# Side chains along a strand: a minibinder for a DUF29 protein

A glycine, the one amino acid with no side chain, sits where a loop runs into a short strand on the target, a DUF29 domain-containing protein from Enterobacterales. Variants of an 85-residue minibinder are compared here against the surface around it.

Target sequence: MSVICEEYFDIISKKIFSLHDVARIGAIIEPQYTQCKNRSALIFALESVLHTHREENCTIWNPLEGRKALEHLLLQKYKWPLEEIRSLSLTDIVLLLQNELSPANLPEAAQSLLKMYGGLTSRKAFPDFMDAEWDPELYLTIPKPQNW

Starting binder sequence: SNPREKLYFFLDDEDLPFINEEDAVVVSAEEENIDWDDVFDRYLEKKAKRHPGKKFDRDKLRKRFDKHREFFEKLREKFLEKRRQ

The predicted pose of the binder on its target:
């Protein structure tokens, strides 16, 4: 089952808009609406990067669930002590993964969804990150197909 | 007042899995005369185009539309008053 889908993007978006107390429909307020769309796109991009890493690097011993995909990715990339990697804020994570998070470097399915959704403008971004904006275990809530 | 802030009525097709601006009707709070019957007709047209062959309960959709409209109009009134100051 792929994390890179419309349904998961919508789940992320609902969380981001709720966190910022911004309505998604009815009466919307700019620039906050566009800022939430931008942040939703970023978090979805991060989740797409981690999904790809998880798929390519999981083992029977460690499926790299949750935050572990990020930690393993950064461990391979920077080779820092694991304690240092585990203490990173979302702000730091986004900086360290700037290249991987570039829209052009994302999986094609993620690029297509982000183009359709709109929100790929840094000029309308929130200036700061909250760690709560990214739940590394949220993808585990995606419904599984009923037909096994 | 903050001239960069904007308020919009925005209603997409709630049967879709995520926000899609192409399927939404959008009206600025700053429009002088909003023809809400026309806005509703555009909403129905977009919904029917997205779901060809599906029959919709127009009265049920109008009731939901009007709930969002009423909420928007309360905020629009405050927004426009704030802009006059």
């Amino acid at each position: 089952m792929s994390v890179i889908c419309e349904e998961y993007f919508d789940i992320i978006s609902k969380k981001i808009f709720s966190l910022h107390d911004v309505a998604r429909i009815g009466a919307i307020i700019e620039p906050q609406y566009t800022q939430c769309k931008n942040r939703s796109a970023l978090i979805f991009a991060l989740e797409s990067v981690l999904h790809t890493h998880r798929e390519e690097n999981c083992t029977i011993w460690n499926p790299l669930e949750g935050r572990k995909a990020l930690e393993h990715l950064l461990l391979q990339k920077y080779k820092w002590p694991l304690e240092e990697i585990r203490s990173l804020s979302l702000t730091d994570i986004v900086l360290l993964l700037q290249n991987e998070l570039s829209p052009a470097n994302l999986p094609e399915a993620a690029q297509s969804l982000l183009k359709m959704y709109g929100g790929l403008t840094s000029r309308k971004a929130f200036p700061d990150f909250m760690d709560a904006e990214w739940d590394p275990e949220l993808y585990l809530t995606i419904p599984k197909p009923q037909n096994w | 007042s903050n001239p960069r802030e904007k308020l919009y009525f925005f209603l997409d097709d709630e049967d879709l899995p995520f926000i899609n601006e192409e399927d939404a009707v959008v009206v600025s709070a700053e429009e002088e005369n909003i023809d809400w019957d026309d806005v509703f007709d555009r909403y129905l047209e977009k919904k029917a185009k997205r779901h060809p062959g599906k029959k919709f309960d127009r009265d049920k959709l109008r009731k939901r539309f009007d709930k969002h409209r009423e909420f928007f109009e309360k905020l629009r009134e405050k927004f426009l008053e704030k802009r006059r100051q």

All structures and binding outcomes below are computed predictions, so experiments might tell a different story. Each mutant is compared with the parent sequence, meaning the best design up to that point.

## Mutant 1

If changing the binder's tyrosine 8 to alanine were the only difference from the parent sequence, would binding stay the same?

No, it is predicted to decrease. In the binder's first strand, Tyr8 makes a backbone hydrogen bond with target Ile28 and rests against target Glu30. With alanine, no reliable bound arrangement emerges, suggesting that the backbone pairing needs support from a larger side chain. Tyr8 stays.

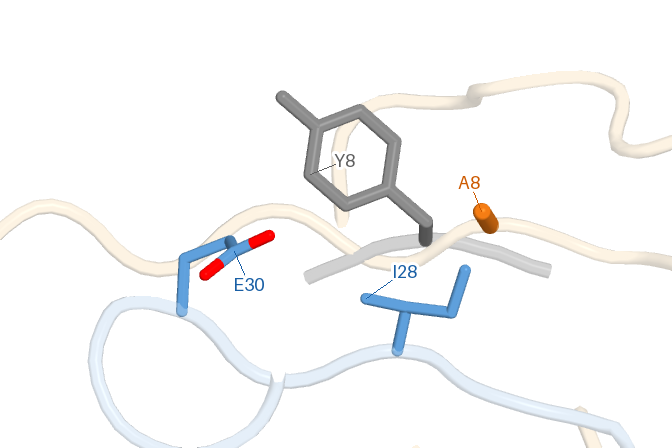
Binder tyrosine 8 (gray) to alanine (orange), with target Ile28 and Glu30 in blue. These views use one predicted model apiece and draw its polar contacts as dashes; the text follows the consensus of the predictions, so the two can differ.

## Mutant 2

True or false: would the phenylalanine 9 to tryptophan mutant outperform the parent sequence?

False, it is predicted to bind less well. Binder Phe9, also in the first strand, only grazes target Gly26, yet the tryptophan mutant cannot be placed on the target with confidence. So faint a contact does not explain the loss. Phenylalanine is retained.

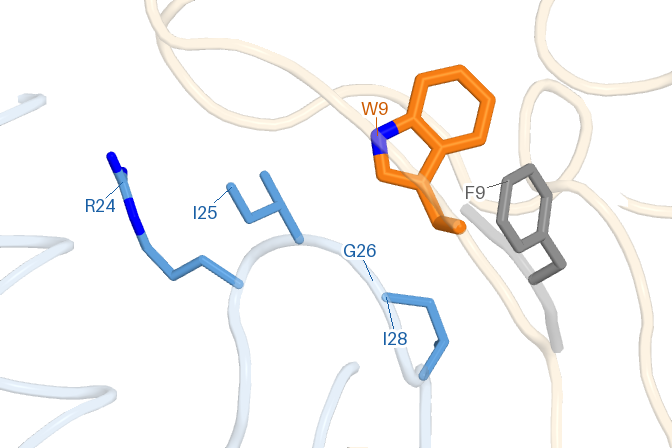
Phenylalanine 9 to tryptophan, shown with target Arg24, Ile25, Gly26 and Ile28.

## Mutant 3

Assume the mutation phenylalanine 10 to leucine is introduced. Is binding predicted to drop?

No, it is predicted to rise, and Leu10 joins the parent sequence. Both versions of this strand residue pair with the backbone of target Gly26 and lie against target Ile28. Elsewhere, binder Tyr8 gains a hydrogen bond to target Glu30, and binder Phe18 meets target Leu113. The smaller, more flexible hydrophobic side chain may let the strand settle more comfortably.

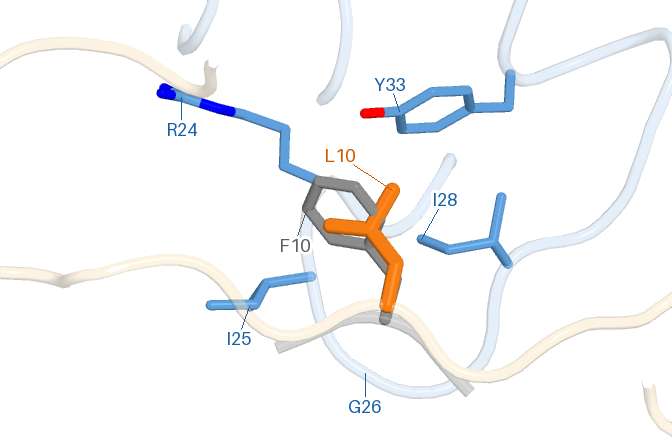
Phenylalanine 10 to leucine, with target residues including Gly26, Ile28 and Tyr33.

## Mutant 4

The leucine 10 to histidine mutant and the parent sequence bind about equally: true or false?

False, the mutant is predicted to bind worse. His10 keeps the backbone bond to target Gly26 but loses the packing against target Ile28, plausibly because a polar ring is a poor partner for a hydrocarbon side chain. A binder loop also trades contacts: its Pro17 gains target Phe9 and Tyr117, while its Phe18 exchanges target Glu6, Leu113 and Met116 for target Lys37. Leu10 stays.

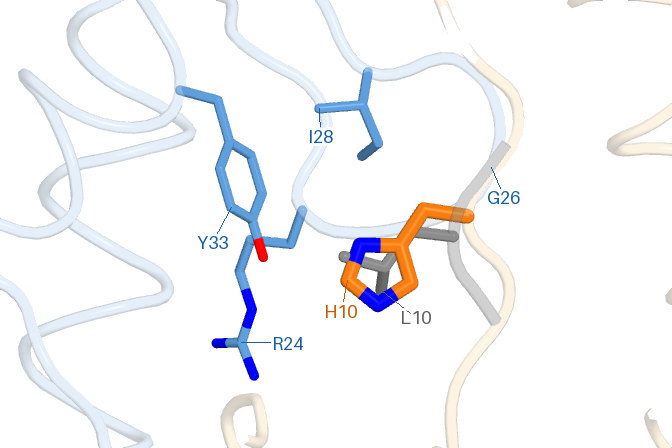
Leucine 10 to histidine, alongside target Arg24, Gly26, Ile28 and Tyr33.

## Mutant 5

If phenylalanine 72 to methionine were the only change, would binding hold steady?

No, predicted binding falls sharply. Phe72 reaches from the binder's second helix to cover target Ala27, whereas the methionine mutant has no dependable placement. A broad, rigid ring may enclose the tiny alanine side chain better than a flexible chain can. The parent sequence keeps Phe72.

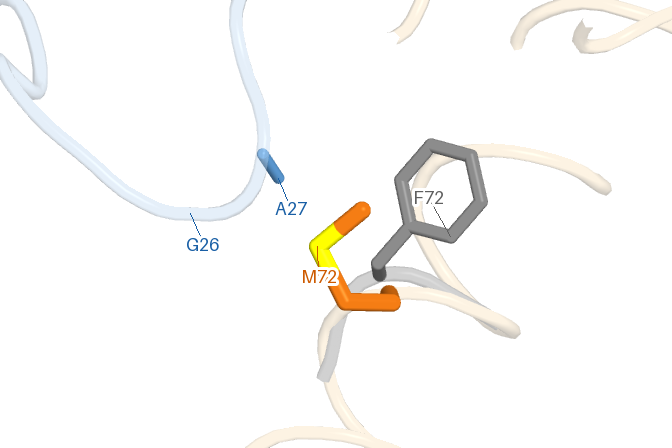
Phenylalanine 72 to methionine, overlaid on the earlier design's pose near target Gly26 and Ala27.

## Mutant 6

Is it true that mutating aspartate 12 to proline would give a better binder than the parent sequence?

Yes, it is predicted to, and Pro12 is carried forward. In this binder loop, aspartate hardly reaches target Ile25, but proline sits against it. Binder Leu10 also gains target Tyr33, although binder Pro17 leaves target Glu6 and binder Phe18 leaves target Leu113. A nonpolar ring probably suits isoleucine better than a charge does, and it may stiffen the loop.

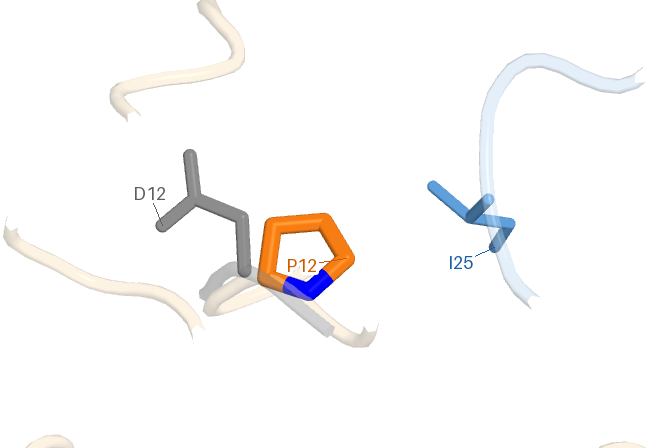
Aspartate 12 to proline, beside target Ile25.

## Mutant 7

Suppose the mutation is lysine 6 to histidine. Is binding expected to weaken?

No, it is expected to stay about level. Either residue at this strand position lies against target Glu30 and bonds to it backbone to backbone. Lysine's positive charge therefore seems to add little, despite the acidic neighbour. Lys6 remains in place.

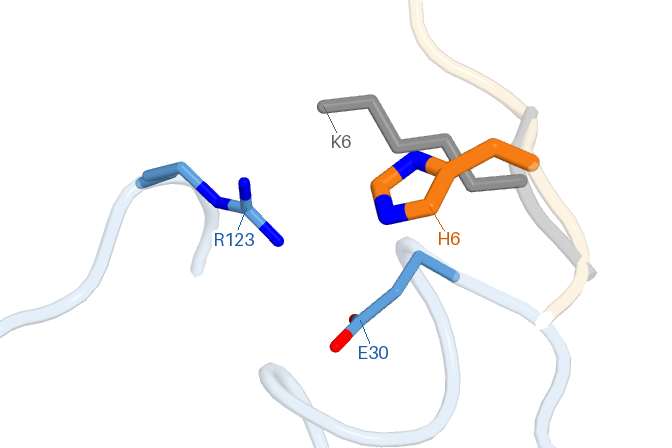
Lysine 6 to histidine, with target Glu30 and Arg123.

## Mutant 8

The arginine 4 to lysine mutant binds about as well as the parent sequence: true or false?

True, the two are predicted to be roughly equal. This binder loop position only brushes target Glu30 with either side chain, and the swap preserves its positive charge. The parent sequence is unchanged.

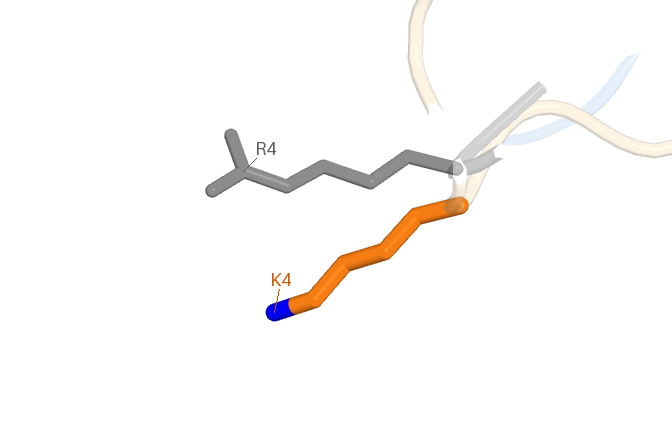
Arginine 4 to lysine, with no target residue near enough to draw.

## Mutant 9

With tyrosine 8 to isoleucine as the sole difference, would binding remain the same?

No, modelled binding increases, so Ile8 enters the parent sequence. Isoleucine preserves the backbone bond and packing with target Ile28, while giving up tyrosine's packing and hydrogen bond with target Glu30. Binder Lys6 also stops leaning on that glutamate.

In exchange, binder Glu5 contacts target Ile29 and hydrogen-bonds to target Gln32, and binder Pro17 regains target Glu6. Isoleucine branches close to the backbone and favors strand geometry, which may help, though the gain could also come from these new contacts.

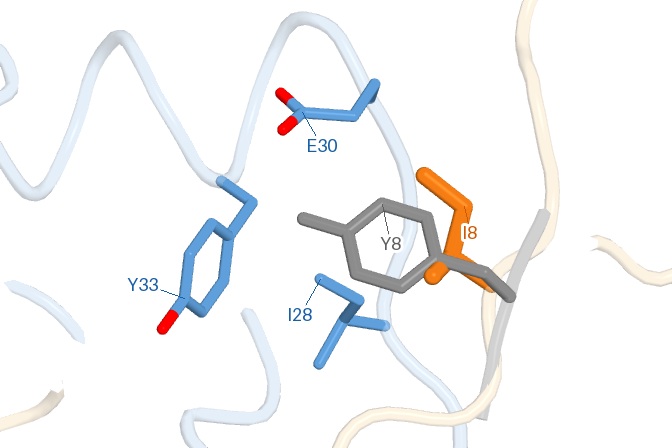
Tyrosine 8 to isoleucine, shown with target Ile28, Glu30 and Tyr33.

## Mutant 10

True or false: would the leucine 7 to alanine mutant beat the parent sequence?

False, its predicted binding is far weaker. From the binder's first strand, Leu7 covers target Ala27 and Ile29, whereas alanine merely skims target Ile28. Binder Leu75 picks up both abandoned partners, but apparently cannot make up for the missing side chain. Leu7 is kept.

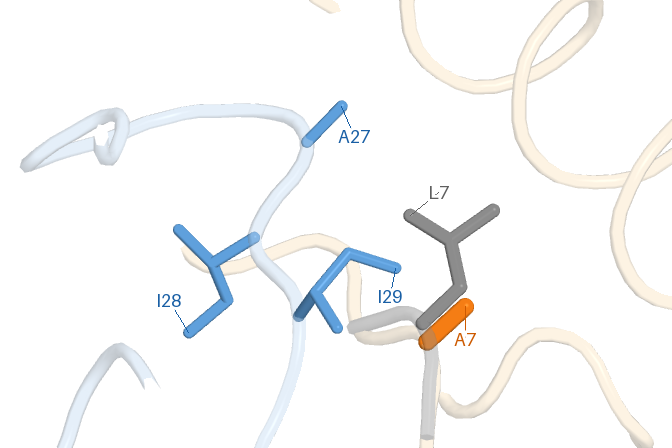
Leucine 7 to alanine, with target Ala27, Ile28 and Ile29.

## Mutant 11

Assume a change of isoleucine 19 to lysine. Is binding predicted to fall?

No, it is predicted to stay much the same. Binder Ile19, in a loop, rests on target Arg24 and Ile25. Lysine keeps only a faint touch on the latter, while binder Ile8 gains contact with target Glu30. This particular loop packing appears dispensable, but the mutation is not carried forward.

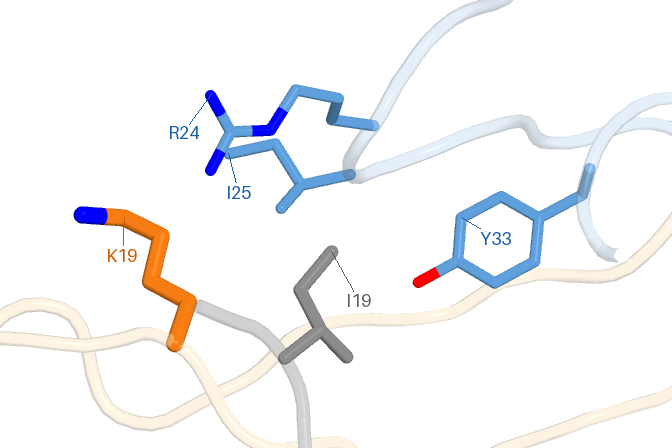
Isoleucine 19 to lysine, near target Arg24, Ile25 and Tyr33.

## Mutant 12

Mutating leucine 7 to phenylalanine leaves binding about equal: true or false?

False, computed binding is much worse. Leucine's fit against target Ala27 and Ile29 gives way to a complex with no trustworthy arrangement. Since alanine also does badly here, the position seems to need a particular size and shape as well as hydrophobicity. Leu7 stays.

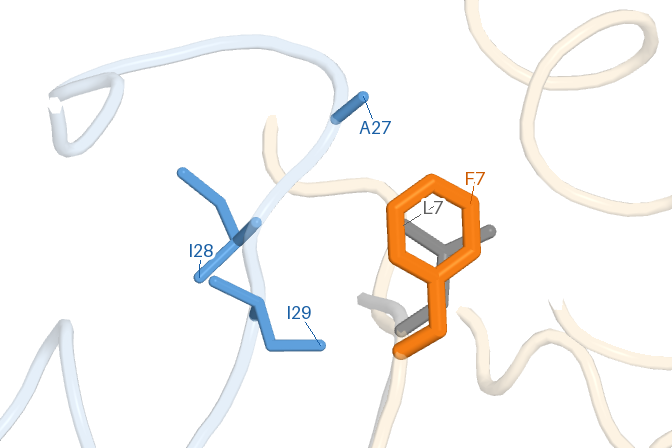
Leucine 7 to phenylalanine, alongside target Ala27, Ile28 and Ile29.

## Mutant 13

If arginine 4 to asparagine were the only mutation, would binding be unchanged?

Yes, it is predicted to be about the same. Neutral asparagine makes the same glancing contact with target Glu30 as arginine, suggesting that this binder position has little need for a positive charge. The parent sequence keeps Arg4.

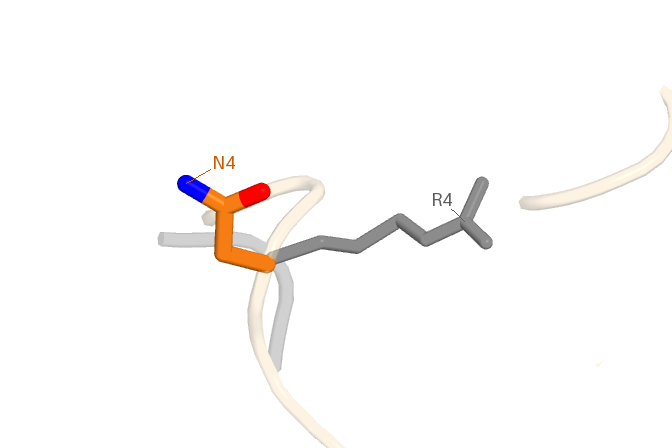
Arginine 4 to asparagine, with no target residue within drawing distance.

## Mutant 14

Is it true that the isoleucine 19 to tryptophan mutant would outperform the parent sequence?

No, the prediction is roughly a tie. Tryptophan holds on to target Ile25 but not target Arg24. Meanwhile, binder Glu14 gains target Ile25, and binder Pro17 loses target Glu6. The extra bulk seems to redistribute loop contacts without a net benefit, so Ile19 remains.

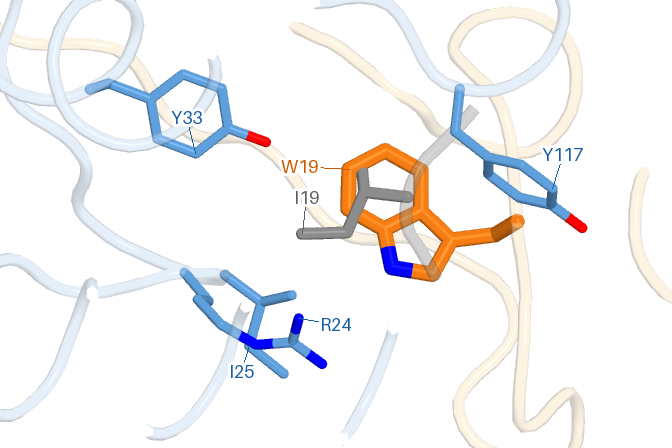
Isoleucine 19 to tryptophan, with the old binder laid onto the new pose by target Arg24, Ile25, Tyr33 and Tyr117.

## Mutant 15

Suppose isoleucine 8 to alanine is introduced. Is binding expected to drop?

Yes, it is expected to drop steeply. Binder Ile8 engages target Ile28 through both backbone and side chain, but the alanine mutant finds no convincing position on the target. As in the first mutant, a methyl group is probably too small, and alanine is also a weaker strand former. Ile8 is retained.

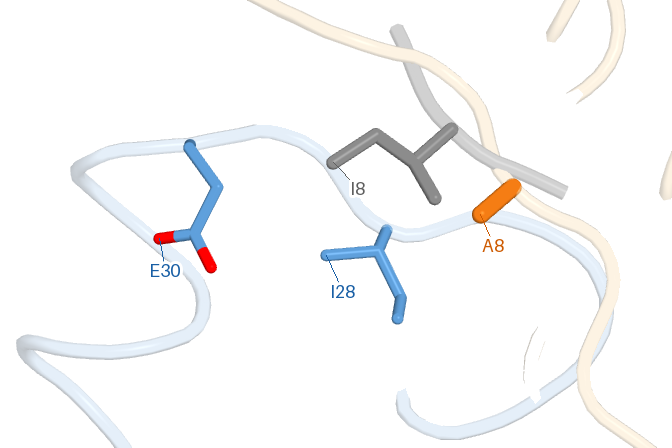
Isoleucine 8 to alanine, beside target Ile28 and Glu30.

## Mutant 16

A mutant combining leucine 7 to methionine, isoleucine 8 to arginine, isoleucine 19 to glutamate and serine 28 to aspartate binds about as well as the parent sequence: true or false?

False, it is predicted to bind far worse. In the parent sequence, Leu7 contacts target Ala27 and Ile29, Ile8 pairs with target Ile28, and Ile19 meets target Arg24 and Ile25. Binder Ser28, in the second strand, has no lasting target contact. The mutant's placement is too uncertain to assign new contacts. Disturbing the hydrophobic pair at binder positions 7 and 8 is a plausible cause, but no single mutation can be blamed, and none is kept.

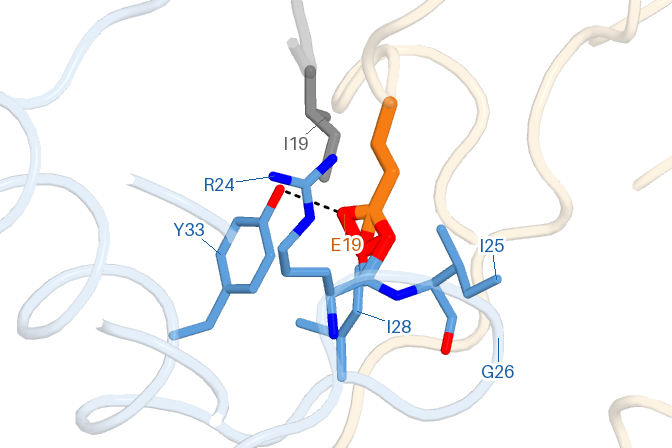
Isoleucine 19 to glutamate, with target residues including Arg24, Ile25 and Tyr33.

## Mutant 17

If the binder differed only by isoleucine 8 to leucine, would binding stay the same?

Yes, modelled binding is about level. Leucine reproduces the backbone bond and side-chain contact with target Ile28. Sufficient hydrophobic bulk thus seems to matter more here than where the side chain branches. Ile8 stays in the parent sequence.

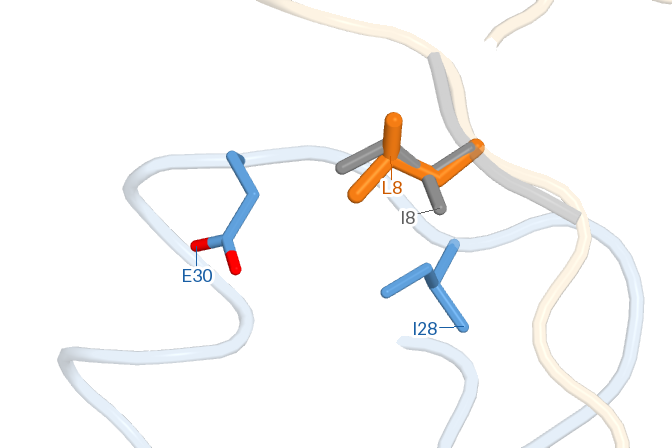
Isoleucine 8 to leucine, with target Ile28 and Glu30.

## Mutant 18

True or false: would mutating phenylalanine 9 to asparagine improve on the parent sequence?

False, predicted binding is far poorer. Binder Phe9 scarcely meets target Gly26, yet asparagine, like tryptophan, leaves the complex without a reliable structure. The target contacts do not account for this; perhaps phenylalanine supports the binder's own fold. It is kept.

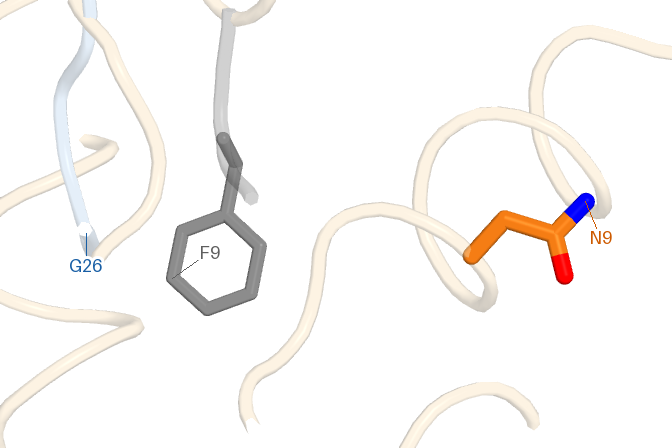
Phenylalanine 9 to asparagine, superimposed on the earlier design's pose near target Gly26.

## Mutant 19

Assume arginine 4 to aspartate, lysine 6 to glycine, isoleucine 8 to tyrosine and phenylalanine 71 to lysine are introduced together. Is binding predicted to drop?

No, it is predicted to rise, and all four mutations are kept. Binder Asp4 lightly touches target Pro31 and Lys124 as well as target Glu30, which arginine also brushes. Binder Gly6 preserves the backbone bond to that glutamate. Binder Tyr8 keeps isoleucine's bond and packing with target Ile28 and adds contact with target Glu30. In the binder's second helix, Lys71 gives up phenylalanine's contact with target Ala27 and finds no steady replacement.

Elsewhere, binder Phe18 gains target Ile25, and binder Ile19 and Asn20 gain target Met116, while binder Glu5 loses target Ile29 and Gln32. The added loop contacts may underlie the improvement, but no individual mutation can take the credit.

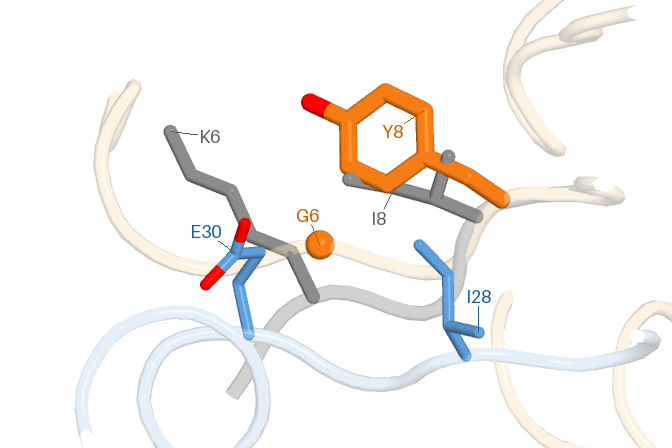
Isoleucine 8 to tyrosine and lysine 6 to glycine, with target Ile28 and Glu30.

## What does this target want from a binder?

Mutant 19 is the best design overall, with predicted binding far better than that of the start.

Its sequence: SNPDEGLYFLLPDEDLPFINEEDAVVVSAEEENIDWDDVFDRYLEKKAKRHPGKKFDRDKLRKRFDKHREKFEKLREKFLEKRRQ

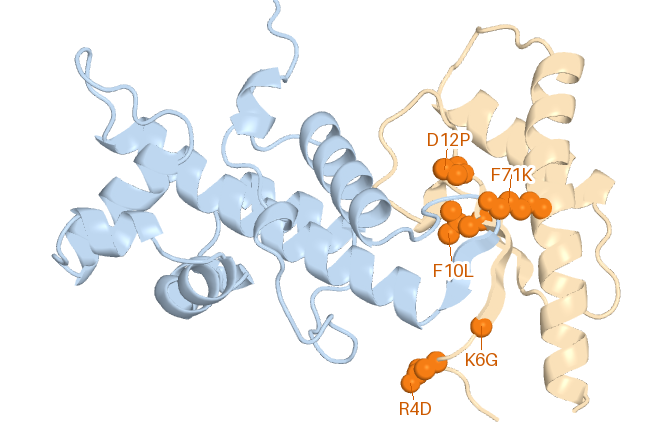
The whole final complex, with the target in pale blue, the binder in pale orange and side chains that differ from the start as orange spheres.

The predictions favor a binder strand whose positions 6, 8 and 10 form backbone hydrogen bonds with target Glu30, Ile28 and Gly26, respectively. Position 8 needs a substantial side chain against target Ile28: isoleucine or leucine serves, as does tyrosine in the final combination. Leucine is the best residue tried at position 10, also against target Ile28, and at position 7, over target Ala27. Around these, the predictions favor phenylalanine at binder positions 9 and 72, and proline at 12 against target Ile25.

The final binder extends this core with His68 against target Ile25 and Gly26, and with its loop from Pro17 to Glu21, which reaches the target's helices and forms a salt bridge from binder Glu21 to target Lys37. Most of these outer contacts are not tested individually. Binder positions 4, 6 and 19 tolerate varied side chains.

The predictions argue against alanine at binder position 7 or 8, phenylalanine at 7, tryptophan or asparagine at 9, histidine at 10 and methionine at 72. They favor a paired backbone supported by hydrophobic side chains of closely matched size and shape.